# Editing a minibinder against a bacterial PIN domain-containing protein

Target sequence: MSKVFLDTNTILYAMDLGNPGKRSRSRALLQEAAQKRKGVISTQVMQDLFVAATRKLGADPLHVKEIIHGLTHFEVVTIGPALIDEAIDCSILKRIPFWDALVVVAAESARCSEIWSEDLGAGQIIRGVKIVNPFS

Starting binder: SREFQREILREADDLMRERGFSPEERARILRSLRTILPQHFPGDQTEITAEFLDDIELLMGLSPPGRRFARAFKAILLRRL

Structure prediction before any mutation:
Amino acid sequence: MSKVFLDTNTILYAMDLGNPGKRSRSRALLQEAAQKRKGVISTQVMQDLFVAATRKLGADPLHVKEIIHGLTHFEVVTIGPALIDEAIDCSILKRIPFWDALVVVAAESARCSEIWSEDLGAGQIIRGVKIVNPFS
Amino acid sequence: SREFQREILREADDLMRERGFSPEERARILRSLRTILPQHFPGDQTEITAEFLDDIELLMGLSPPGRRFARAFKAILLRRL
């Protein structure tokens, strides 16, 4: 089974009332990942999603909390010191922002074949993980 | 409509009891529903919209028990359209 890592913004669009097309697409992607039992997120994604949804979208914090709870039925990579160390190395070696490197190493650690992200240079392969923009 | 919101919660709980959901599953699903009902049924609003059905799917469709509920409950709600 080919696993896919879901970047924060890929999920955030599911709650974005201002962008109906990407909202609909994001919801379809989430259902696909859940139905095929291939979705992966990290504790970083959970944290970023709460902050972005409440601050950028003005979403109700209790509603966002319930959505995040549902997302924990995906495989969840816990970001610990070893992954942070690997992300620092990845950031330096690949010359990408630390936060992007953390997404890559988390996805690699879960053995994901793809990362679904709008922001992470689509088409690239970083540490064996392909970056796919599912909104293009 | 607060009265309609209560009706929706009652129908959801009745469905879950009929389908053998545990008390814990029912409590969690009802708590989740409560977070979206005010935005979909404010004031006198009682129309079930596609957006409400989509929000149910997002909120509940990622787990097996939530997906089981969402499929059954959406079928009930669609008969009201």

Every structure and effect described here is predicted, and none comes from a binding measurement.

## Arg28 to Thr, Ile36 to Leu, Glu51 to Gln, Leu58 to Ala

What would you expect these edits to do to binding? Weaken it greatly, by prediction, so the starting binder remains the reference, the best design so far.

In the reference, binder Arg28 hydrogen-bonds to target His69, Ile36 rests on target His63, Glu51 pairs with target Arg23, and Leu58 lies against target Ala14 and Arg27. The mutant has no reliable pose, and no single edit can be blamed.

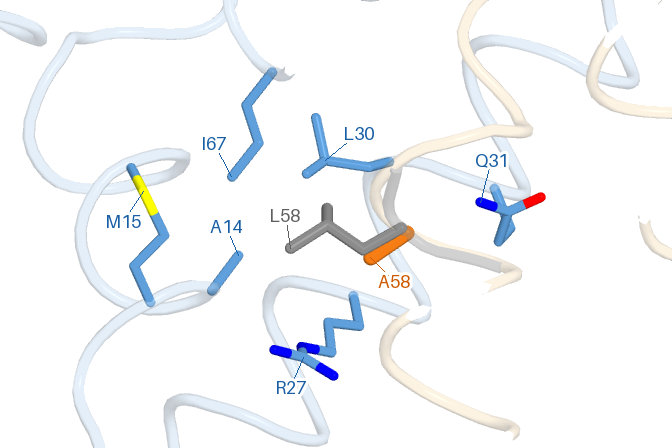
Leu58 to Ala, overlaid on the earlier design's pose near target Ala14 and Arg27, with the old side chain gray, the new one orange and target residues blue. Each close-up shows one of several predicted models, with close polar atoms joined by dashes; the text counts only contacts that most of the models share.

## Asp55 to Trp

Does Asp55 to Trp help or hurt? It is predicted to hurt.

Binder Asp55, in helix 3, forms a salt bridge with target Arg27. Tryptophan instead leans on target Met15, His63 and Ile67, while binder Thr35 loses its hold on that histidine. The new packing apparently cannot repay these losses.

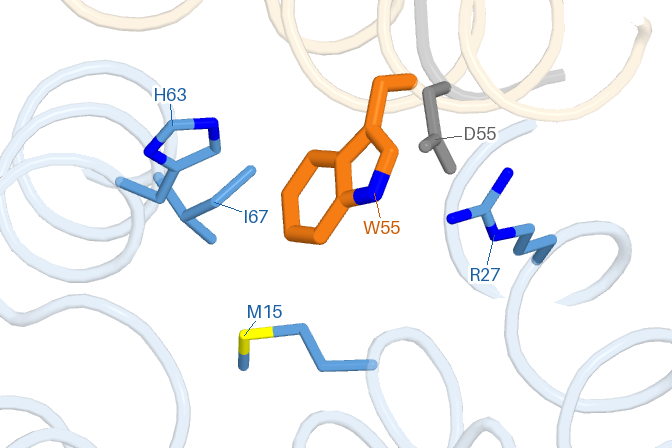
Asp55 to Trp, with target Met15, Arg27, His63 and Ile67.

## Thr35 to Gln

What's the binding verdict on Thr35 to Gln? Unfavorable: weaker predicted binding.

From helix 2, binder Thr35 both touches and hydrogen-bonds to target His63. The mutant cannot be placed reliably. Glutamine can also form hydrogen bonds, but may be too long for this spacing.

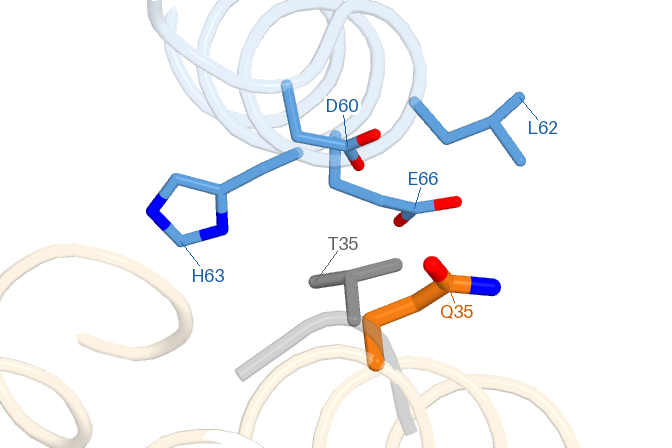
Thr35 to Gln, with target Leu62, His63 and Glu66.

## Leu59 to Glu

Is the Leu59 to Glu mutant a gain or a loss for binding? Seemingly a loss, as modelled.

Binder Leu59, in helix 3, sits against target Glu66 and Ile67. The mutant's pose is uncertain, but a carboxylate would plausibly suit neither the acidic neighbor nor the hydrophobic one.

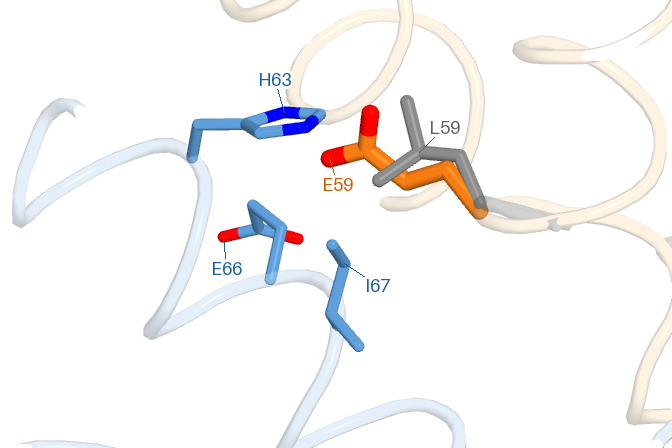
Leu59 to Glu, with target His63, Glu66 and Ile67.

## Ile36 to Thr

What would you expect Ile36 to Thr to do to binding, if anything? Probably nothing, the prediction says.

Binder Ile36, in helix 2, rests on target His63, which the smaller threonine only grazes. Binder Leu59 picks up contact with that histidine, perhaps compensating. The reference keeps isoleucine.

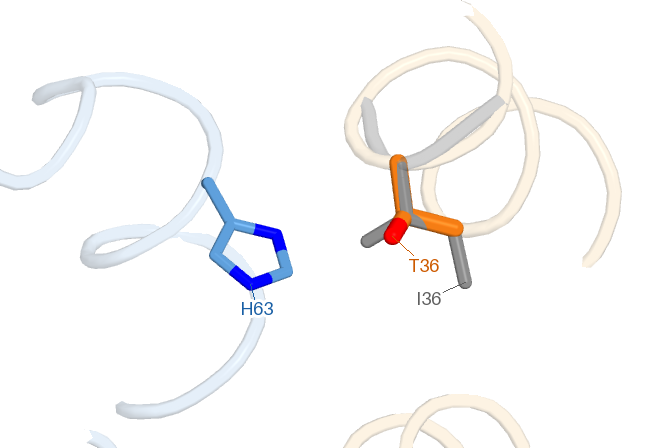
Ile36 to Thr, with target His63.

## Glu51 to Ala

Does Glu51 to Ala help or hurt? Neither, by prediction.

Alanine removes the salt bridge from the binder's helix 3 to target Arg23 and makes no lasting contact itself. The pair seems dispensable, as solvent-exposed salt bridges often are. The edit is not kept.

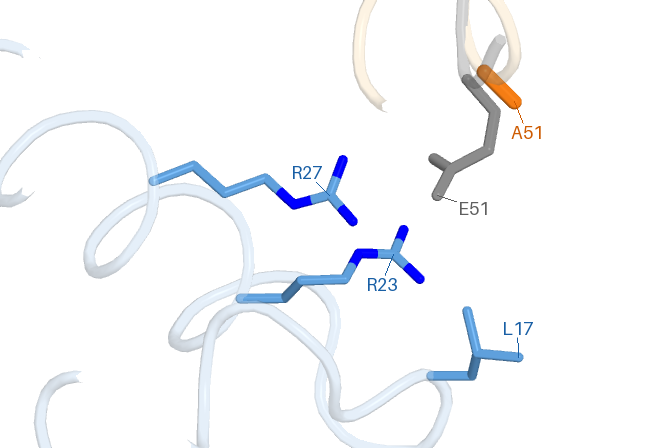
Glu51 to Ala, with target Arg23 and Arg27.

## Leu59 to Ile

What's the verdict on Leu59 to Ile? Indifferent: no real change in predicted binding.

Isoleucine trades target Glu66 and Ile67 for His63. On the binder, Thr35 loses its hydrogen bond to that histidine while Gln39 gains one. A similar hydrophobic residue seems tolerable where glutamate is not, but leucine stays.

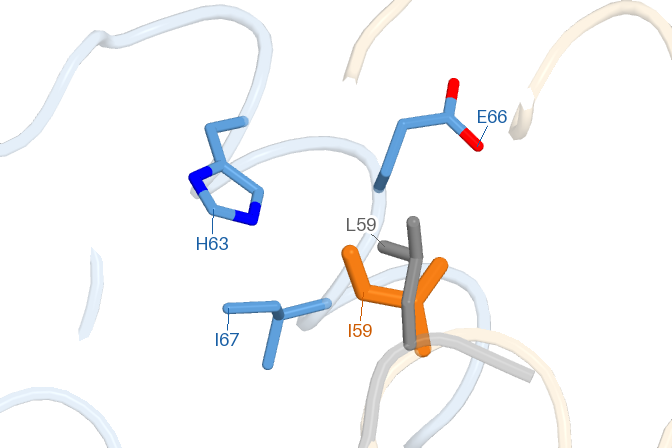
Leu59 to Ile, with target His63, Glu66 and Ile67.

## Leu58 to Asp

Is the Leu58 to Asp mutant a gain or a loss? A large loss in predicted binding.

Binder Leu58, in helix 3, covers target Ala14 and Arg27, and with aspartate no dependable pose emerges. Despite the arginine's positive charge, this spot appears to need nonpolar bulk.

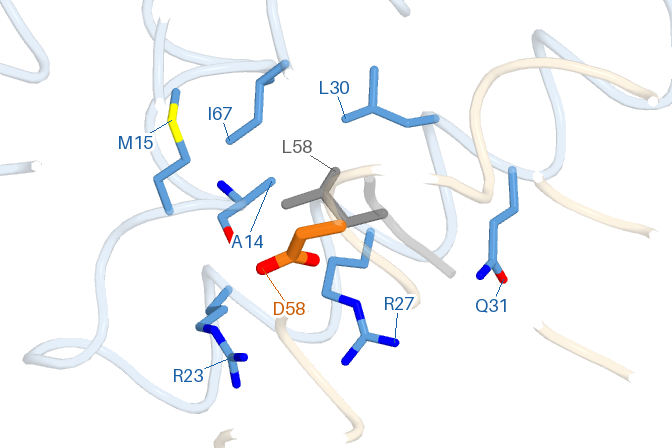
Leu58 to Asp, with target Ala14, Arg27, Leu30 and Ile67.

## Leu62 to Met

What would you expect Leu62 to Met to do to binding? Probably nothing, as computed.

From the loop after helix 3, binder Leu62 meets target Leu30, Ala34, Gly70 and Leu71. Methionine gives up Leu30 and reaches Phe74, apparently an even exchange on this hydrophobic patch. The reference is unchanged.

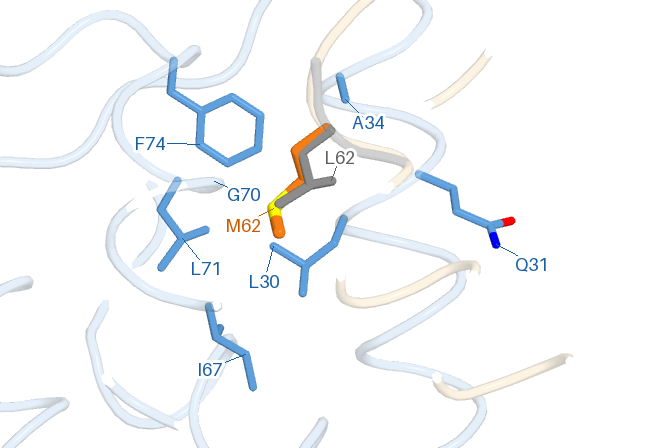
Leu62 to Met, with target Leu30, Ala34, Gly70, Leu71 and Phe74.

## Arg28 to Lys, Glu51 to Lys, Leu62 to Phe, Ser63 to Tyr

Do these edits help or hurt? They hurt predicted binding badly.

No trustworthy pose results. Binder Lys51 may repel target Arg23, Lys28 may lose the hydrogen bond to target His69, and two rings enlarge the loop, where Ser63 touches target His73. Their effects cannot be separated.

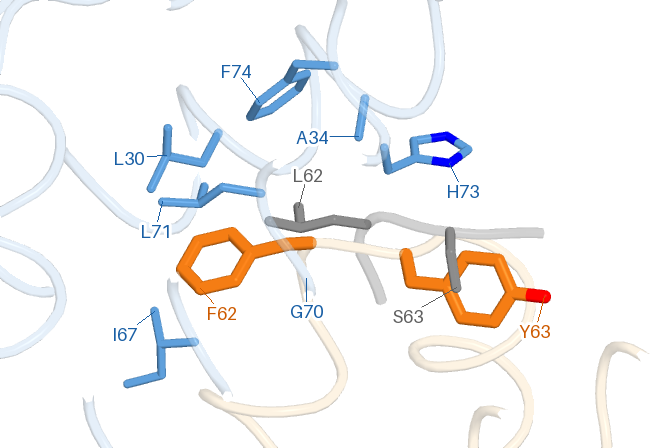
Leu62 to Phe and Ser63 to Tyr, with target Gly70, Leu71, His73 and Phe74.

## Leu58 to Phe

What's the verdict on Leu58 to Phe? Favorable: much stronger predicted binding, and this mutant becomes the reference.

Phenylalanine keeps leucine's contacts with target Ala14 and Arg27 and adds Leu30 and Ile67. The ring probably fills a hydrophobic hollow that leucine only partly occupies, which also fits aspartate's poor showing. Binder Asp54 gains a salt bridge to target Arg27, while binder Arg31 loses one to target Glu66.

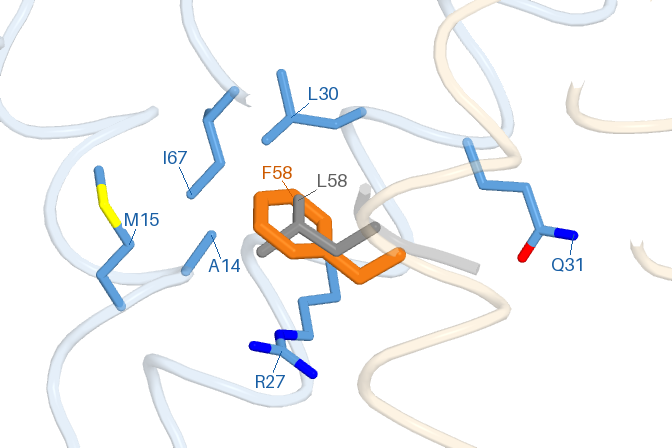
Leu58 to Phe, with target Ala14, Arg27, Leu30 and Ile67.

## Arg28 to Glu, Asp55 to Gln, Phe58 to Trp, Leu59 to Lys

Is this mutant a gain or a loss? A heavy loss in modelled binding.

In the reference, binder Arg28 pairs with target Glu66, and binder Asp55 with target Arg23 and Arg27. The edits reverse one charge, erase the other, enlarge the ring at 58 and put a charge near target Ile67. With no reliable pose, any could be responsible.

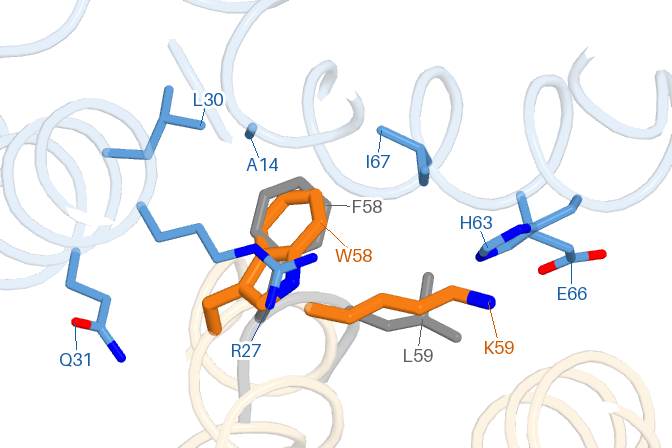
Phe58 to Trp and Leu59 to Lys, with target Arg27, Leu30, Glu66 and Ile67.

## Arg28 to Tyr, Ile36 to Leu, Phe58 to Tyr, Leu62 to Ile

What would you expect these edits to do to binding? Weaken it greatly, the prediction says.

Packing actually broadens: binder Tyr58 adds target Met15, Ile62 adds target Leu30, Ala34 and Phe74, and Leu36 settles on target His63. However, binder Tyr28 lacks arginine's salt bridge to target Glu66 and hydrogen bond to His69. That loss, or a hydroxyl buried at 58, might outweigh the packing.

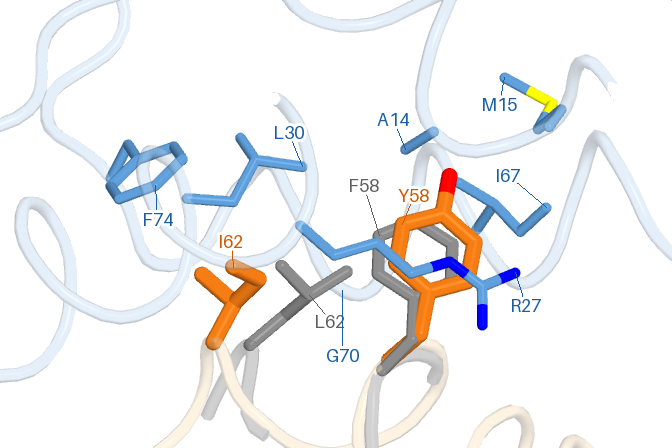
Phe58 to Tyr and Leu62 to Ile, with target Met15, Leu30, Ile67 and Phe74.

## Arg28 to Glu, Thr35 to Asn, Gly61 to Leu, Leu62 to Met

Do these edits help or hurt? They hurt predicted binding severely.

The pose is unresolved. Binder Met62 is harmless alone in the starting design, so suspicion falls elsewhere: Glu28 may repel target Glu66, Asn35 may miss target His63, and Leu61 adds bulk where glycine just brushes target Ala34.

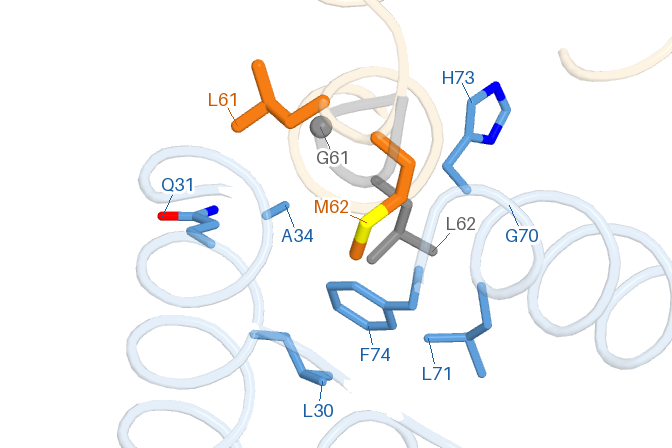
Leu62 to Met and Gly61 to Leu, with target Ala34, Gly70 and Leu71.

## Asp14 to Ala, Leu59 to Val, Leu62 to Phe, Ile76 to Gln

What's the verdict on these edits? Favorable: stronger predicted binding, and all four pass into the reference.

Binder Phe62 retains target Gly70 and Leu71 and extends to Phe74, while binder Val59 only skims target His63 and Ile67. Binder positions 14 and 76, in helices 1 and 4, make no steady target contact before or after. The aromatic contact is a plausible cause, but no mutant isolates it.

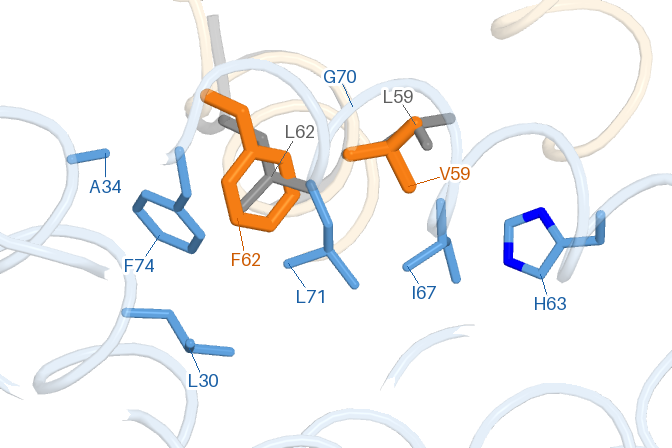
Leu62 to Phe and Leu59 to Val, with target His63, Ile67, Leu71 and Phe74.

## Thr35 to Val, Val59 to Ala, Phe62 to Tyr, Arg67 to Met

Is this mutant a gain or a loss? A large loss in computed binding.

Binder Tyr62 leaves target Gly70, Leu71 and Phe74 for Arg27, Leu30 and Gln31, perhaps because its hydroxyl suits that greasy patch poorly. On the binder, Val35 cannot hydrogen-bond to target His63, Met67 loosens the contact with target Gln35, and Ala59 touches only lightly. Several edits may contribute.

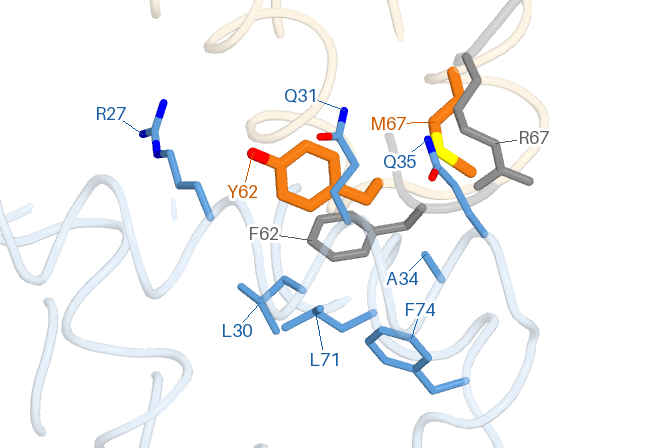
Phe62 to Tyr and Arg67 to Met, with target Arg27, Gln31, Gln35 and Phe74.

## Thr35 to Val, Val59 to Met, Phe62 to Leu, Ala75 to Arg

What would you expect these edits to do to binding? Weaken it greatly, as modelled.

Binder Val35 again drops the hydrogen bond to target His63, although Gln39 supplies one. Binder Leu62 exchanges target Phe74 for Leu30, Met59 presses on target His63 and Ile67, and Arg75 finds no steady partner. These modest shifts do not explain so large a fall.

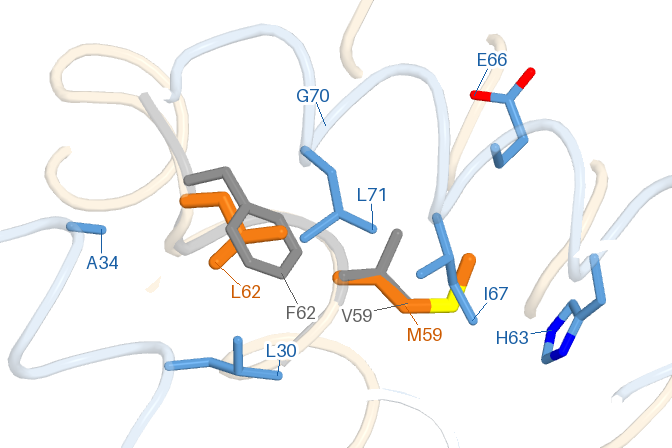
Phe62 to Leu and Val59 to Met, with target Leu30, His63, Ile67 and Leu71.

## Thr35 to Val, Phe58 to Leu, Phe62 to Leu, Leu81 to Met

Do these edits help or hurt? They are predicted to hurt.

Binder Leu58 touches the same target residues as the ring, with less bulk. Binder Leu62 loses target Phe74, Val35 loses target His63, and Met81 stays off the interface. Binder Asp55 also loses both salt bridges. Undoing Phe58 probably contributes, given its earlier solo effect.

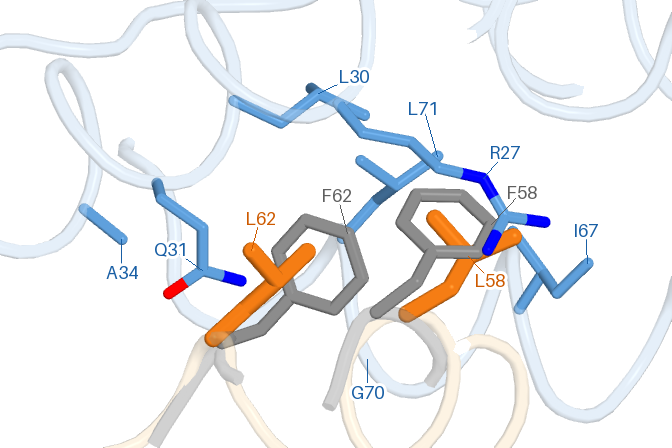
Phe62 to Leu and Phe58 to Leu, with target Arg27, Leu30, Ile67 and Leu71.

## What this target wants from a binder

The best design carries Asp14 to Ala, Leu58 to Phe, Leu59 to Val, Leu62 to Phe and Ile76 to Gln. Its interface is modelled with confidence, and its predicted binding is far stronger than the starting binder's.

Final binder: SREFQREILREADALMRERGFSPEERARILRSLRTILPQHFPGDQTEITAEFLDDIEFVMGFSPPGRRFARAFKAQLLRRL

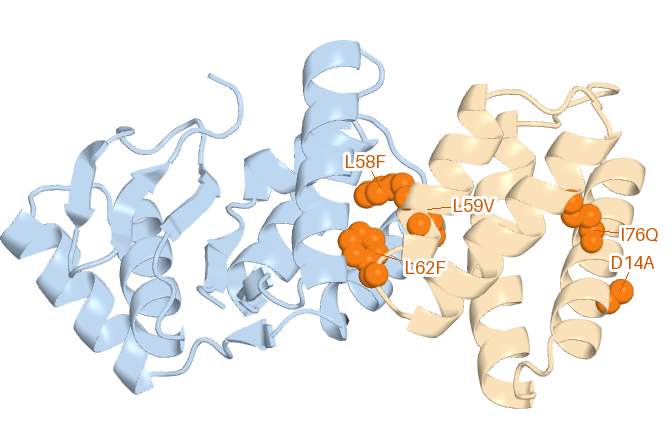
The final complex, with the target pale blue, the binder pale orange and side chains that differ from the start as orange spheres.

Most clearly, the predictions favor phenylalanine at binder position 58, against target Ala14, Arg27 and Ile67. They also favor a hydrophobic residue at 62, over target Gly70 and Leu71, possibly best as a phenylalanine reaching Phe74, and an aliphatic one at 59.

Around this core, they favor keeping binder Asp55 opposite target Arg23 and Arg27, and binder Thr35 at target His63. Binder Arg28, beside target Glu66 and His69, also looks worth keeping, though it is only ever changed alongside other edits. Binder positions 36 and 51 tolerate smaller residues.

The predictions disfavor acids at binder positions 58 and 59, tryptophan at 55 and glutamine at 35. Less certainly, since these come only in combinations, they disfavor valine at 35 and tyrosine at 58 or 62.